# Side-chain edits in a minibinder against a *Kribbella* pentapeptide repeat protein

The target is a pentapeptide repeat protein from *Kribbella*, or possibly one domain of it.

Target sequence: MVLINVDLHGIQLSGSSLQFANLTRSRLEHADLSGANLAHATLAGTHLSGATLTGAGLQYAYLTEADLFRTDLTAANLQGAVLTNACLTEANFETAD

Starting binder sequence: PSEMLQYVLQILAANLAQPEKSATIAFDDDGDSYKIDIKAVEKDGKPVQDVVVTGDDEDVVKMIEEFVKENQ

A model of the two together, with the target as the first chain:
């Protein structure tokens, strides 16, 4: 599934199956991705400011240069994820792996 | 179909391919609101998905419902 540079701001995708999705540079500000499966997703340069990713699966996701400003990542699984140059200011990683 | 609806249908297809998983998709398109509730249930020991589509434009809702039928 390829969704490069698409506007999905504020979309609700809770519990959604998004593994291996390519969301490069897409707009997901304030999206609800709680419990979504984003394992192996490409999220390079993705705009996630204010998004909810509580309990989301992000194992081996590629988040290089992603904007995670004020993103809720509580209990998210980030094992093996790549966060190089991501903006993590005010992101919540409580109980994240 | 609008660009938003095309993106949502791709996401919906990926979720329908995972019959043991529940999900909620909600989006706005051209001032109209839509919701797709996917509930994984068990019937006769097998996972099936009960899908409920609601939204402001009934023609869009029917199109989504038909897409669900074609992809289950």
């Amino acid at each position: 599934m390829v969704l490069i540079n698409v506007d999905l701001h504020g979309i609700q995708l809770s519990g959604s199956s998004l593994q291996f999705a390519n969301l490069t540079r897409s707009r997901l500000e304030h999206a609800d991705l709680s419990g979504a499966n984003l394992a192996h997703a490409t999220l390079a340069g993705t705009h996630l400011s204010g998004a909810t990713l509580t309990g989301a699966g992000l194992q081996y996701a590629y988040l290089t240069e992603a904007d995670l400003f004020r993103t809720d990542l509580t209990a998210a699984n980030l094992q093996g994820a790549v966060l190089t140059n991501a903006c993590l200011t005010e992101a919540n990683f409580e109980t994240a792996d | 179909p609008s660009e938003m609806l095309q993106y949502v249908l791709q996401i919906l297809a990926a979720n329908l391919a995972q019959p043991e998983k529940s999900a909620t998709i909600a989006f706005d398109d051209d001032g109209d609101s839509y919701k797709i509730d996917i509930k994984a249930v068990e019937k006769d020991g097998k996972p099936v998905q009960d899908v409920v589509v609601t939204g402001d434009d009934e023609d869009v809702v029917k199109m989504i419902e038909e897409f669900v039928k074609e992809n289950q």

All structures and effects on binding described here are computed, and none has been measured.

## 1. Mutant Y7A

The edit Y7A removes an aromatic ring from the binder's first helix, where Tyr7 packs against target Leu3, Val6 and Leu8. It yields a binder that, compared to the starting design, is predicted to grip the target less firmly. The mutant cannot be placed reliably on the target, probably because a methyl group is too small to cover the hydrophobic patch that the ring spans. The starting design remains the running best.

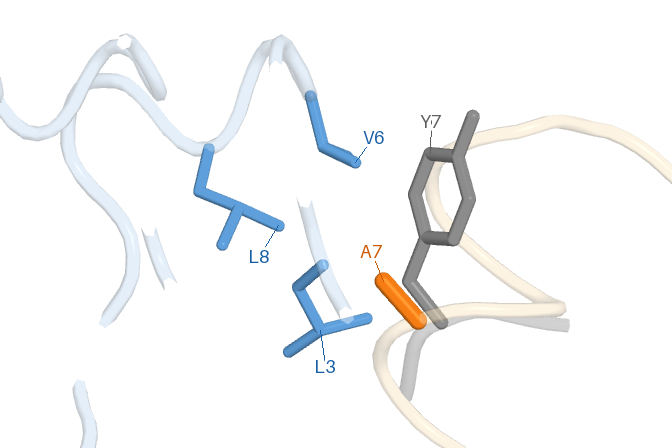
Y7A beside target Leu3, Val6 and Leu8, with the old side chain in gray, the new one in orange and target residues in blue. Dashes in these pictures mark polar contacts in a single prediction; the discussion ignores those that don't recur across predictions.

## 2. Mutant A26H

Ala26, in the binder's first strand, lies against target Gln12 and shares a backbone hydrogen bond with it. Versus the running best, A26H is predicted to bind far worse. No dependable complex emerges, and the edit is dropped. The imidazole ring may be too bulky for a place where the two backbones must approach closely.

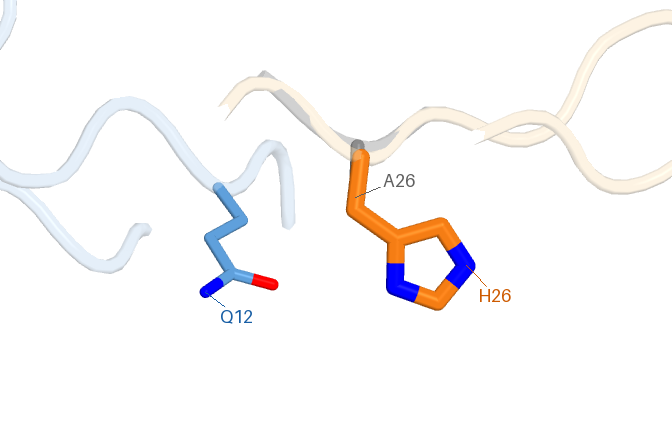
A26H near target Gln12, with the mutant laid onto the earlier design's pose.

## 3. Mutant V41K

Val41 belongs to the binder's second strand and has no consistent contact with the target. The V41K variant is predicted to bind the target worse, and is set aside. Its binding mode is uncertain, and interface contacts do not explain the loss. Valine favors β-strands, so a flexible, charged replacement might unsettle the binder's own sheet.

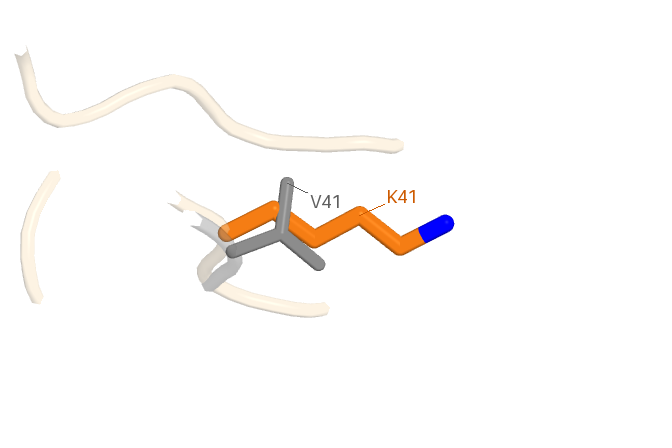
V41K, with no target residue close enough to be drawn.

## 4. Mutant A23P

In the binder's first strand, Ala23 rests on target Gly15. It would seem from the prediction that A23P leaves affinity for the target lower, so alanine stays. The mutant finds no convincing position on the target. Proline restricts the backbone and lacks an amide hydrogen, which could distort the strand just where binder Thr24 hydrogen-bonds to the backbone of target Ser14.

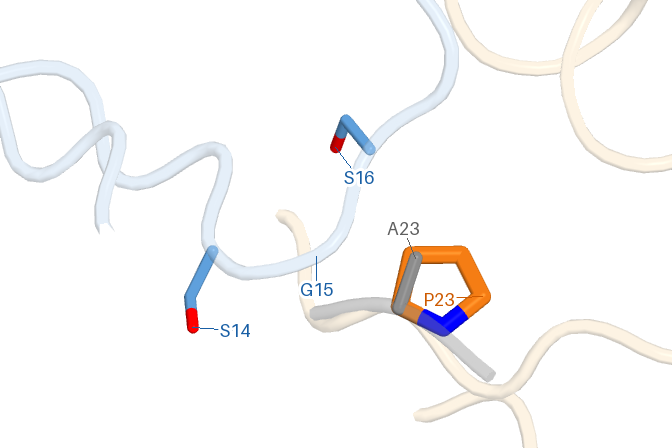
A23P alongside target Ser14, Gly15 and Ser16.

## 5. Mutant Q18R

Gln18 sits in a binder loop and only grazes target Ser17 and Gln19. After Q18R, the predicted affinity for the target is much lower, and the edit is discarded. The model offers no trustworthy arrangement of the two chains. Such light contacts hardly account for the size of the loss, though glutamine may suit the local loop structure in a way that the longer, charged arginine does not.

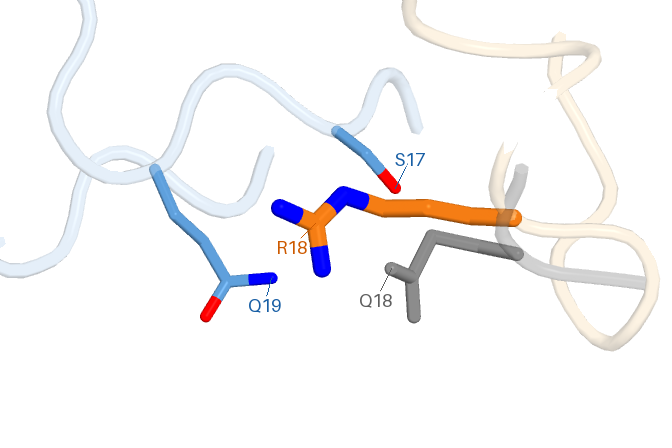
Q18R near target Ser17 and Gln19.

## 6. Mutant K21A

Lys21, another binder loop residue, brushes target Ser17. K21A yields a binder that, compared to the running best, is predicted to grip the target far more firmly. Ala21 still makes only glancing contact with Ser17, but binder Ala23 now packs against target Ser16. Removing a long, charged side chain plausibly lets the loop and adjoining strand settle against the target. This mutant becomes the running best.

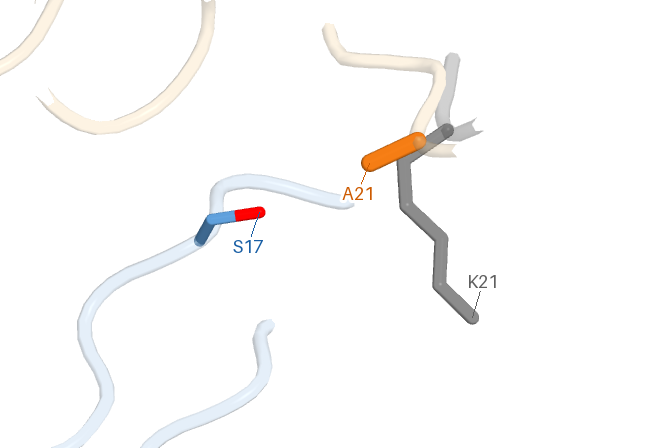
K21A next to target Ser17.

## 7. Mutant F27Y

F27Y adds a hydroxyl to Phe27, which packs from the binder's first strand onto target Ile11. Versus the running best, the mutant is predicted to bind about equally well. Tyr27 keeps the same contact, suggesting that the ring does the work and the hydroxyl is merely tolerated. Phenylalanine is retained.

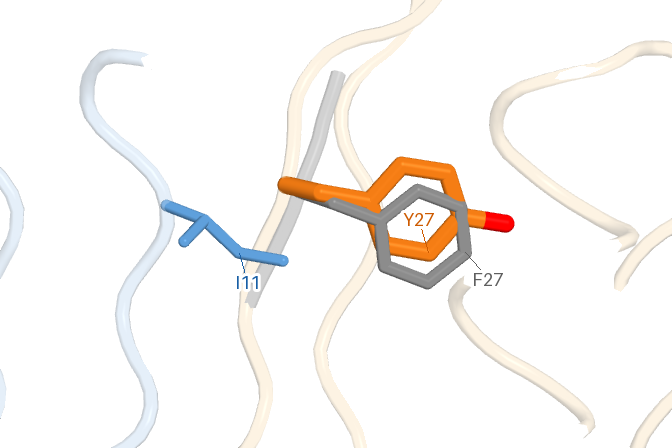
F27Y beside target Ile11.

## 8. Mutant A14S

In the running best, Ala14 of the first helix lies against target Met1. The A14S variant is predicted to bind the target worse. Binder Ser14 keeps the Met1 contact and adds a hydrogen bond to the backbone of target Ser17, while binder Ala23 picks up contact with target Gly15. These gains do not explain the decline. The new bond may fail to repay the cost of taking a hydroxyl out of water, and serine also favors helices less than alanine does. The edit is not kept.

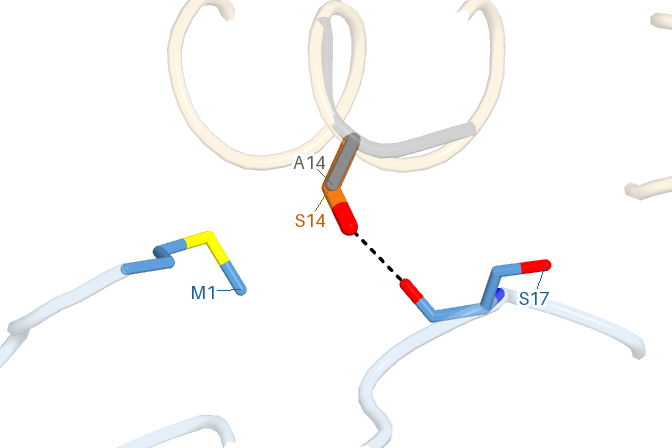
A14S with target Met1 and Ser17.

## 9. Mutant Q18G

Q18G removes the side chain of binder Gln18, which in the running best packs against target Ser17. It would seem that this leaves the computed affinity for the target much lower. No reliable complex is found, and Gln18 stays. Glycine gives up the contact and probably loosens the loop. Since arginine also fares poorly here, the position may need the particular size and neutral polarity of glutamine.

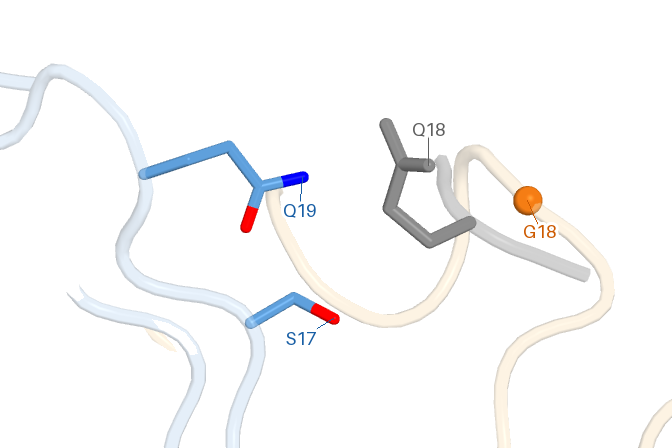
Q18G near target Ser17 and Gln19, with the mutant laid onto the earlier design's pose.

## 10. Mutant Q10K

Gln10, in the binder's first helix, packs against target Met1. After Q10K, the predicted affinity for the target is far lower, and the edit is rejected. The mutant's placement is unresolved. A positive charge may be less welcome than a neutral amide beside the hydrophobic start of the target chain.

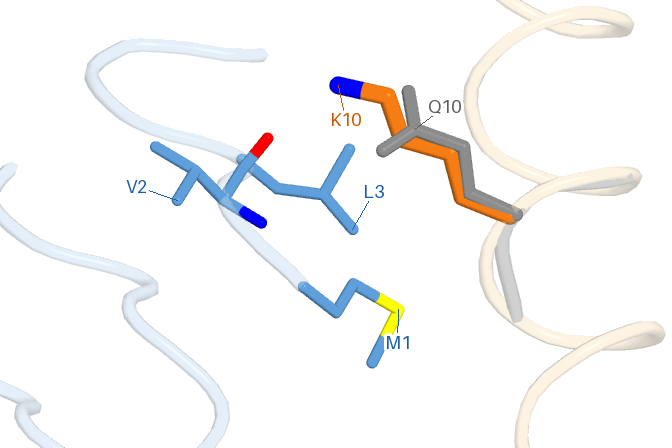
Q10K near target Met1, Val2 and Leu3, with the mutant laid onto the earlier design's pose.

## 11. Mutant V8M

Val8 of the binder's first helix makes only marginal contact with target Ile11. V8M yields a binder that, compared to the running best, is expected to grip the target much less firmly. It has no well-defined binding mode and is not carried forward. Methionine is also hydrophobic, so its length is the likelier problem, perhaps disturbing how the helix packs within the binder.

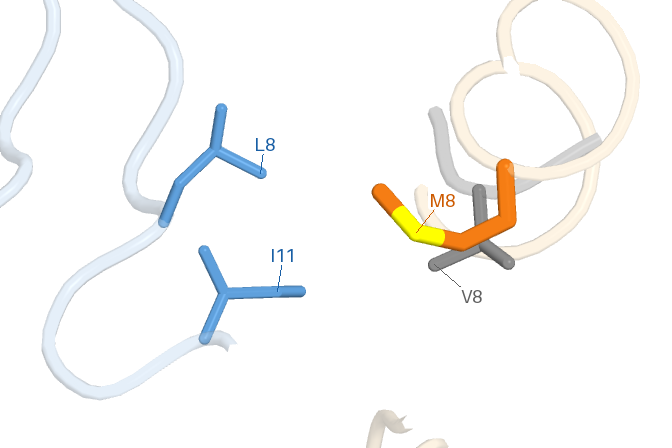
V8M near target Leu8 and Ile11.

## 12. Mutant Y7D

Y7D puts a carboxylate in place of the binder's Tyr7 ring, which covers target Leu3, Val6 and Leu8. Versus the running best, it is predicted to bind far worse, so tyrosine remains. As with alanine, no credible complex forms in the model. Both replacements presumably leave the hydrophobic patch uncovered, and aspartate also brings a charge that is costly to bury, with target Asp7 nearby.

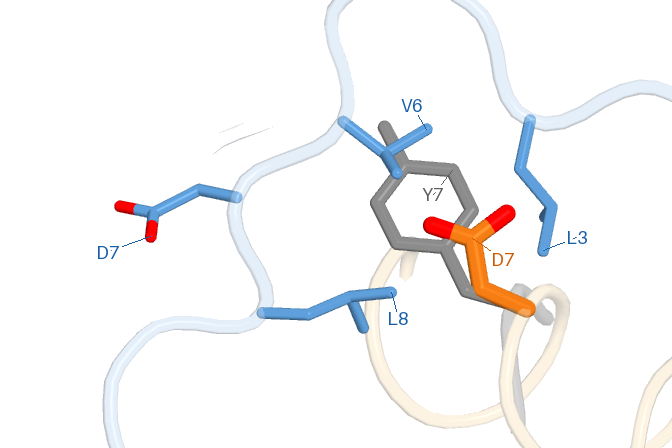
Y7D facing target Leu3, Val6, Asp7 and Leu8.

## 13. Mutant A26V

A26V adds two methyl groups to binder Ala26, the backbone partner and packing neighbor of target Gln12. The variant is predicted to bind the target far worse. Val26 preserves both the hydrogen bond and the packing, so the contacts alone give no explanation. Taken with the histidine result, the loss suggests that this position favors a very small side chain, even over one well suited to strands. Ala26 is kept.

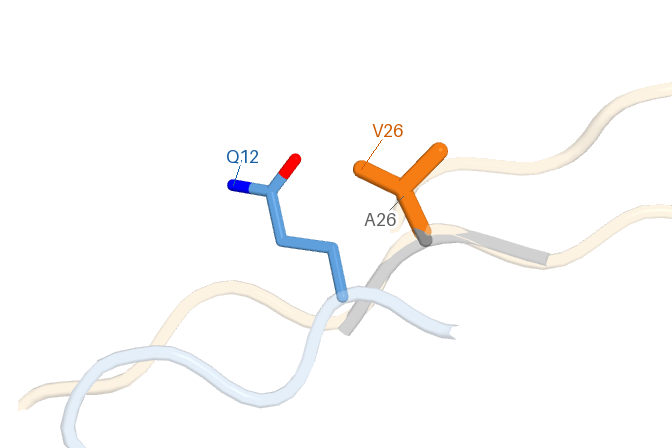
A26V beside target Gln12.

## 14. Mutant A21D

Ala21, in the binder loop, just reaches target Ser17. It would seem that A21D leaves the predicted affinity for the target far lower, and the running best is unchanged. The mutant cannot be positioned with confidence. Both lysine and aspartate trail alanine here, which suggests that the loop prefers a small, uncharged residue to a charge of either sign.

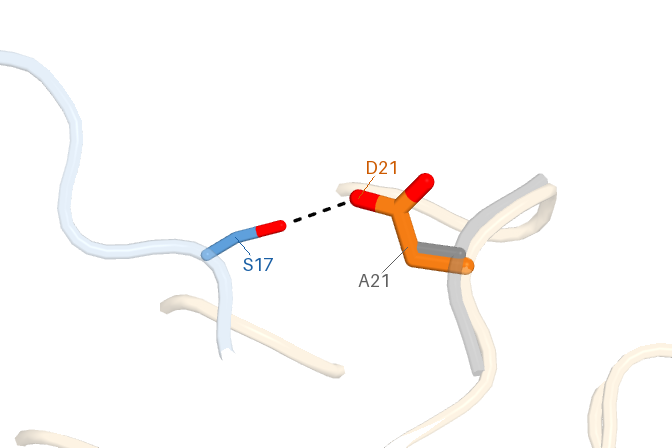
A21D next to target Ser17.

## 15. Mutant V8L

V8L lengthens binder Val8, at the fringe of target Ile11, by one carbon. After this edit, the computed affinity for the target is much lower. The complex is again poorly defined, and valine is retained. Leucine and methionine both generally suit helices, so their shared loss points toward a space that fits only a compact side chain.

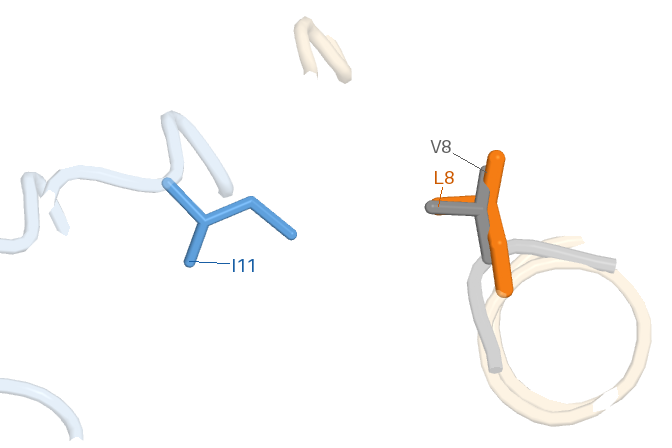
V8L near target Ile11.

## 16. Mutant M4R

Met4, near the start of the binder's first helix, packs against target Leu8. M4R yields a binder that, compared to the running best, is predicted to grip the target more firmly. Arg4 maintains the Leu8 contact and adds a hydrogen bond to the backbone of target His9. Its aliphatic stem probably stands in for methionine while its guanidinium group reaches a backbone carbonyl. The mutant, carrying M4R and K21A, becomes the running best.

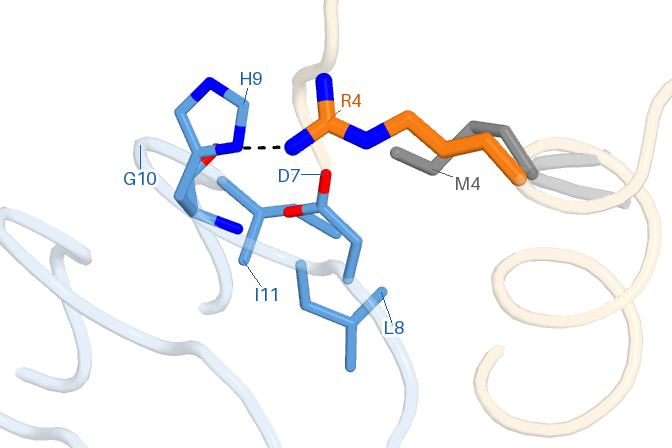
M4R with target Asp7, Leu8, His9, Gly10 and Ile11.

## 17. Mutant A21K

With Arg4 in place, A21K restores the original lysine at binder position 21, where alanine lightly touches target Ser17. Versus the running best, it is predicted to bind worse. Lys21 still skims Ser17, but binder Ala23 loses its packing against target Ser16. This mirrors K21A and supports the inference that a small residue here helps the neighboring strand seat itself. Ala21 is retained.

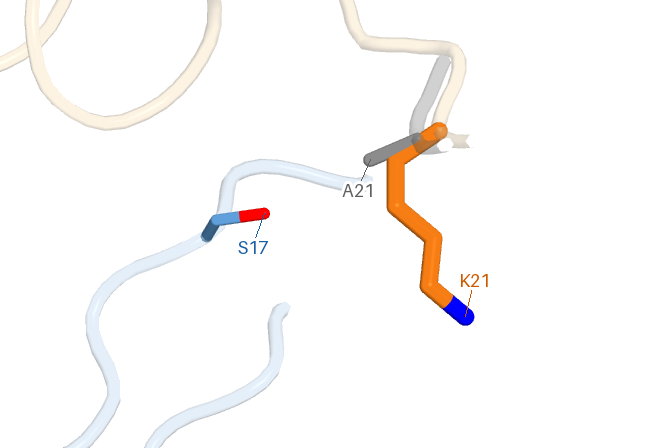
A21K next to target Ser17.

## The final design and what the target favors

The best design overall combines M4R and K21A. Its interface is modelled with confidence, and it is predicted to bind far better than the starting design.

Final binder sequence: PSERLQYVLQILAANLAQPEASATIAFDDDGDSYKIDIKAVEKDGKPVQDVVVTGDDEDVVKMIEEFVKENQ

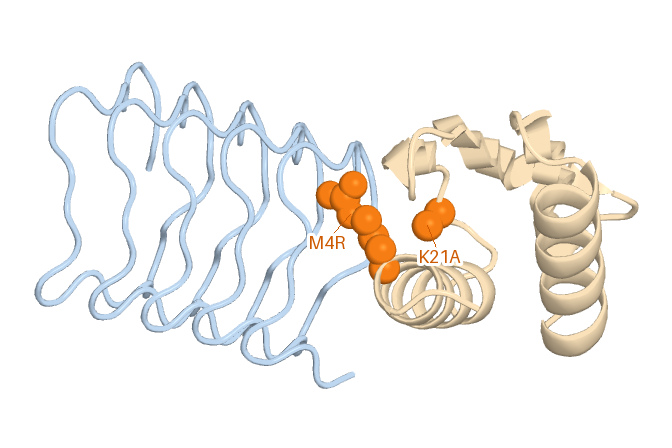
The whole final complex, with the target in pale blue, the binder in pale orange and the side chains that differ from the start as orange spheres.

The predictions favor a helix that covers the hydrophobic residues in the target's N-terminal loops. Binder position 7 needs a large ring such as tyrosine over target Leu3, Val6 and Leu8, and position 4 benefits from arginine, which combines packing on Leu8 with a bond to the His9 backbone. Binder Gln10 and Ala14 are the preferred neighbors of target Met1. Two unedited binder residues also contribute: Ile11 packs on target Met1, Leu3, Leu13 and Leu18, while Asn15 contacts target Ser16 and Ser17 and hydrogen-bonds to the latter's backbone.

Beside the helix, the predictions favor a closely seated strand, with binder Thr24 and Ala26 pairing with the backbone of target Ser14 and Gln12, and binder Ile25 resting on target Leu13. Alanine is preferred at binder positions 21, 23 and 26, glutamine at 18 and valine at 8, while either phenylalanine or tyrosine at 27 serves against target Ile11.

The binder changes to avoid are loss of the ring at 7, extra bulk at 8 or 26, proline at 23, glycine at 18, and the charged residues tried at 10, 18, 21 and 41. Serine at 14 is also disfavored, showing that an added hydrogen bond need not improve predicted binding.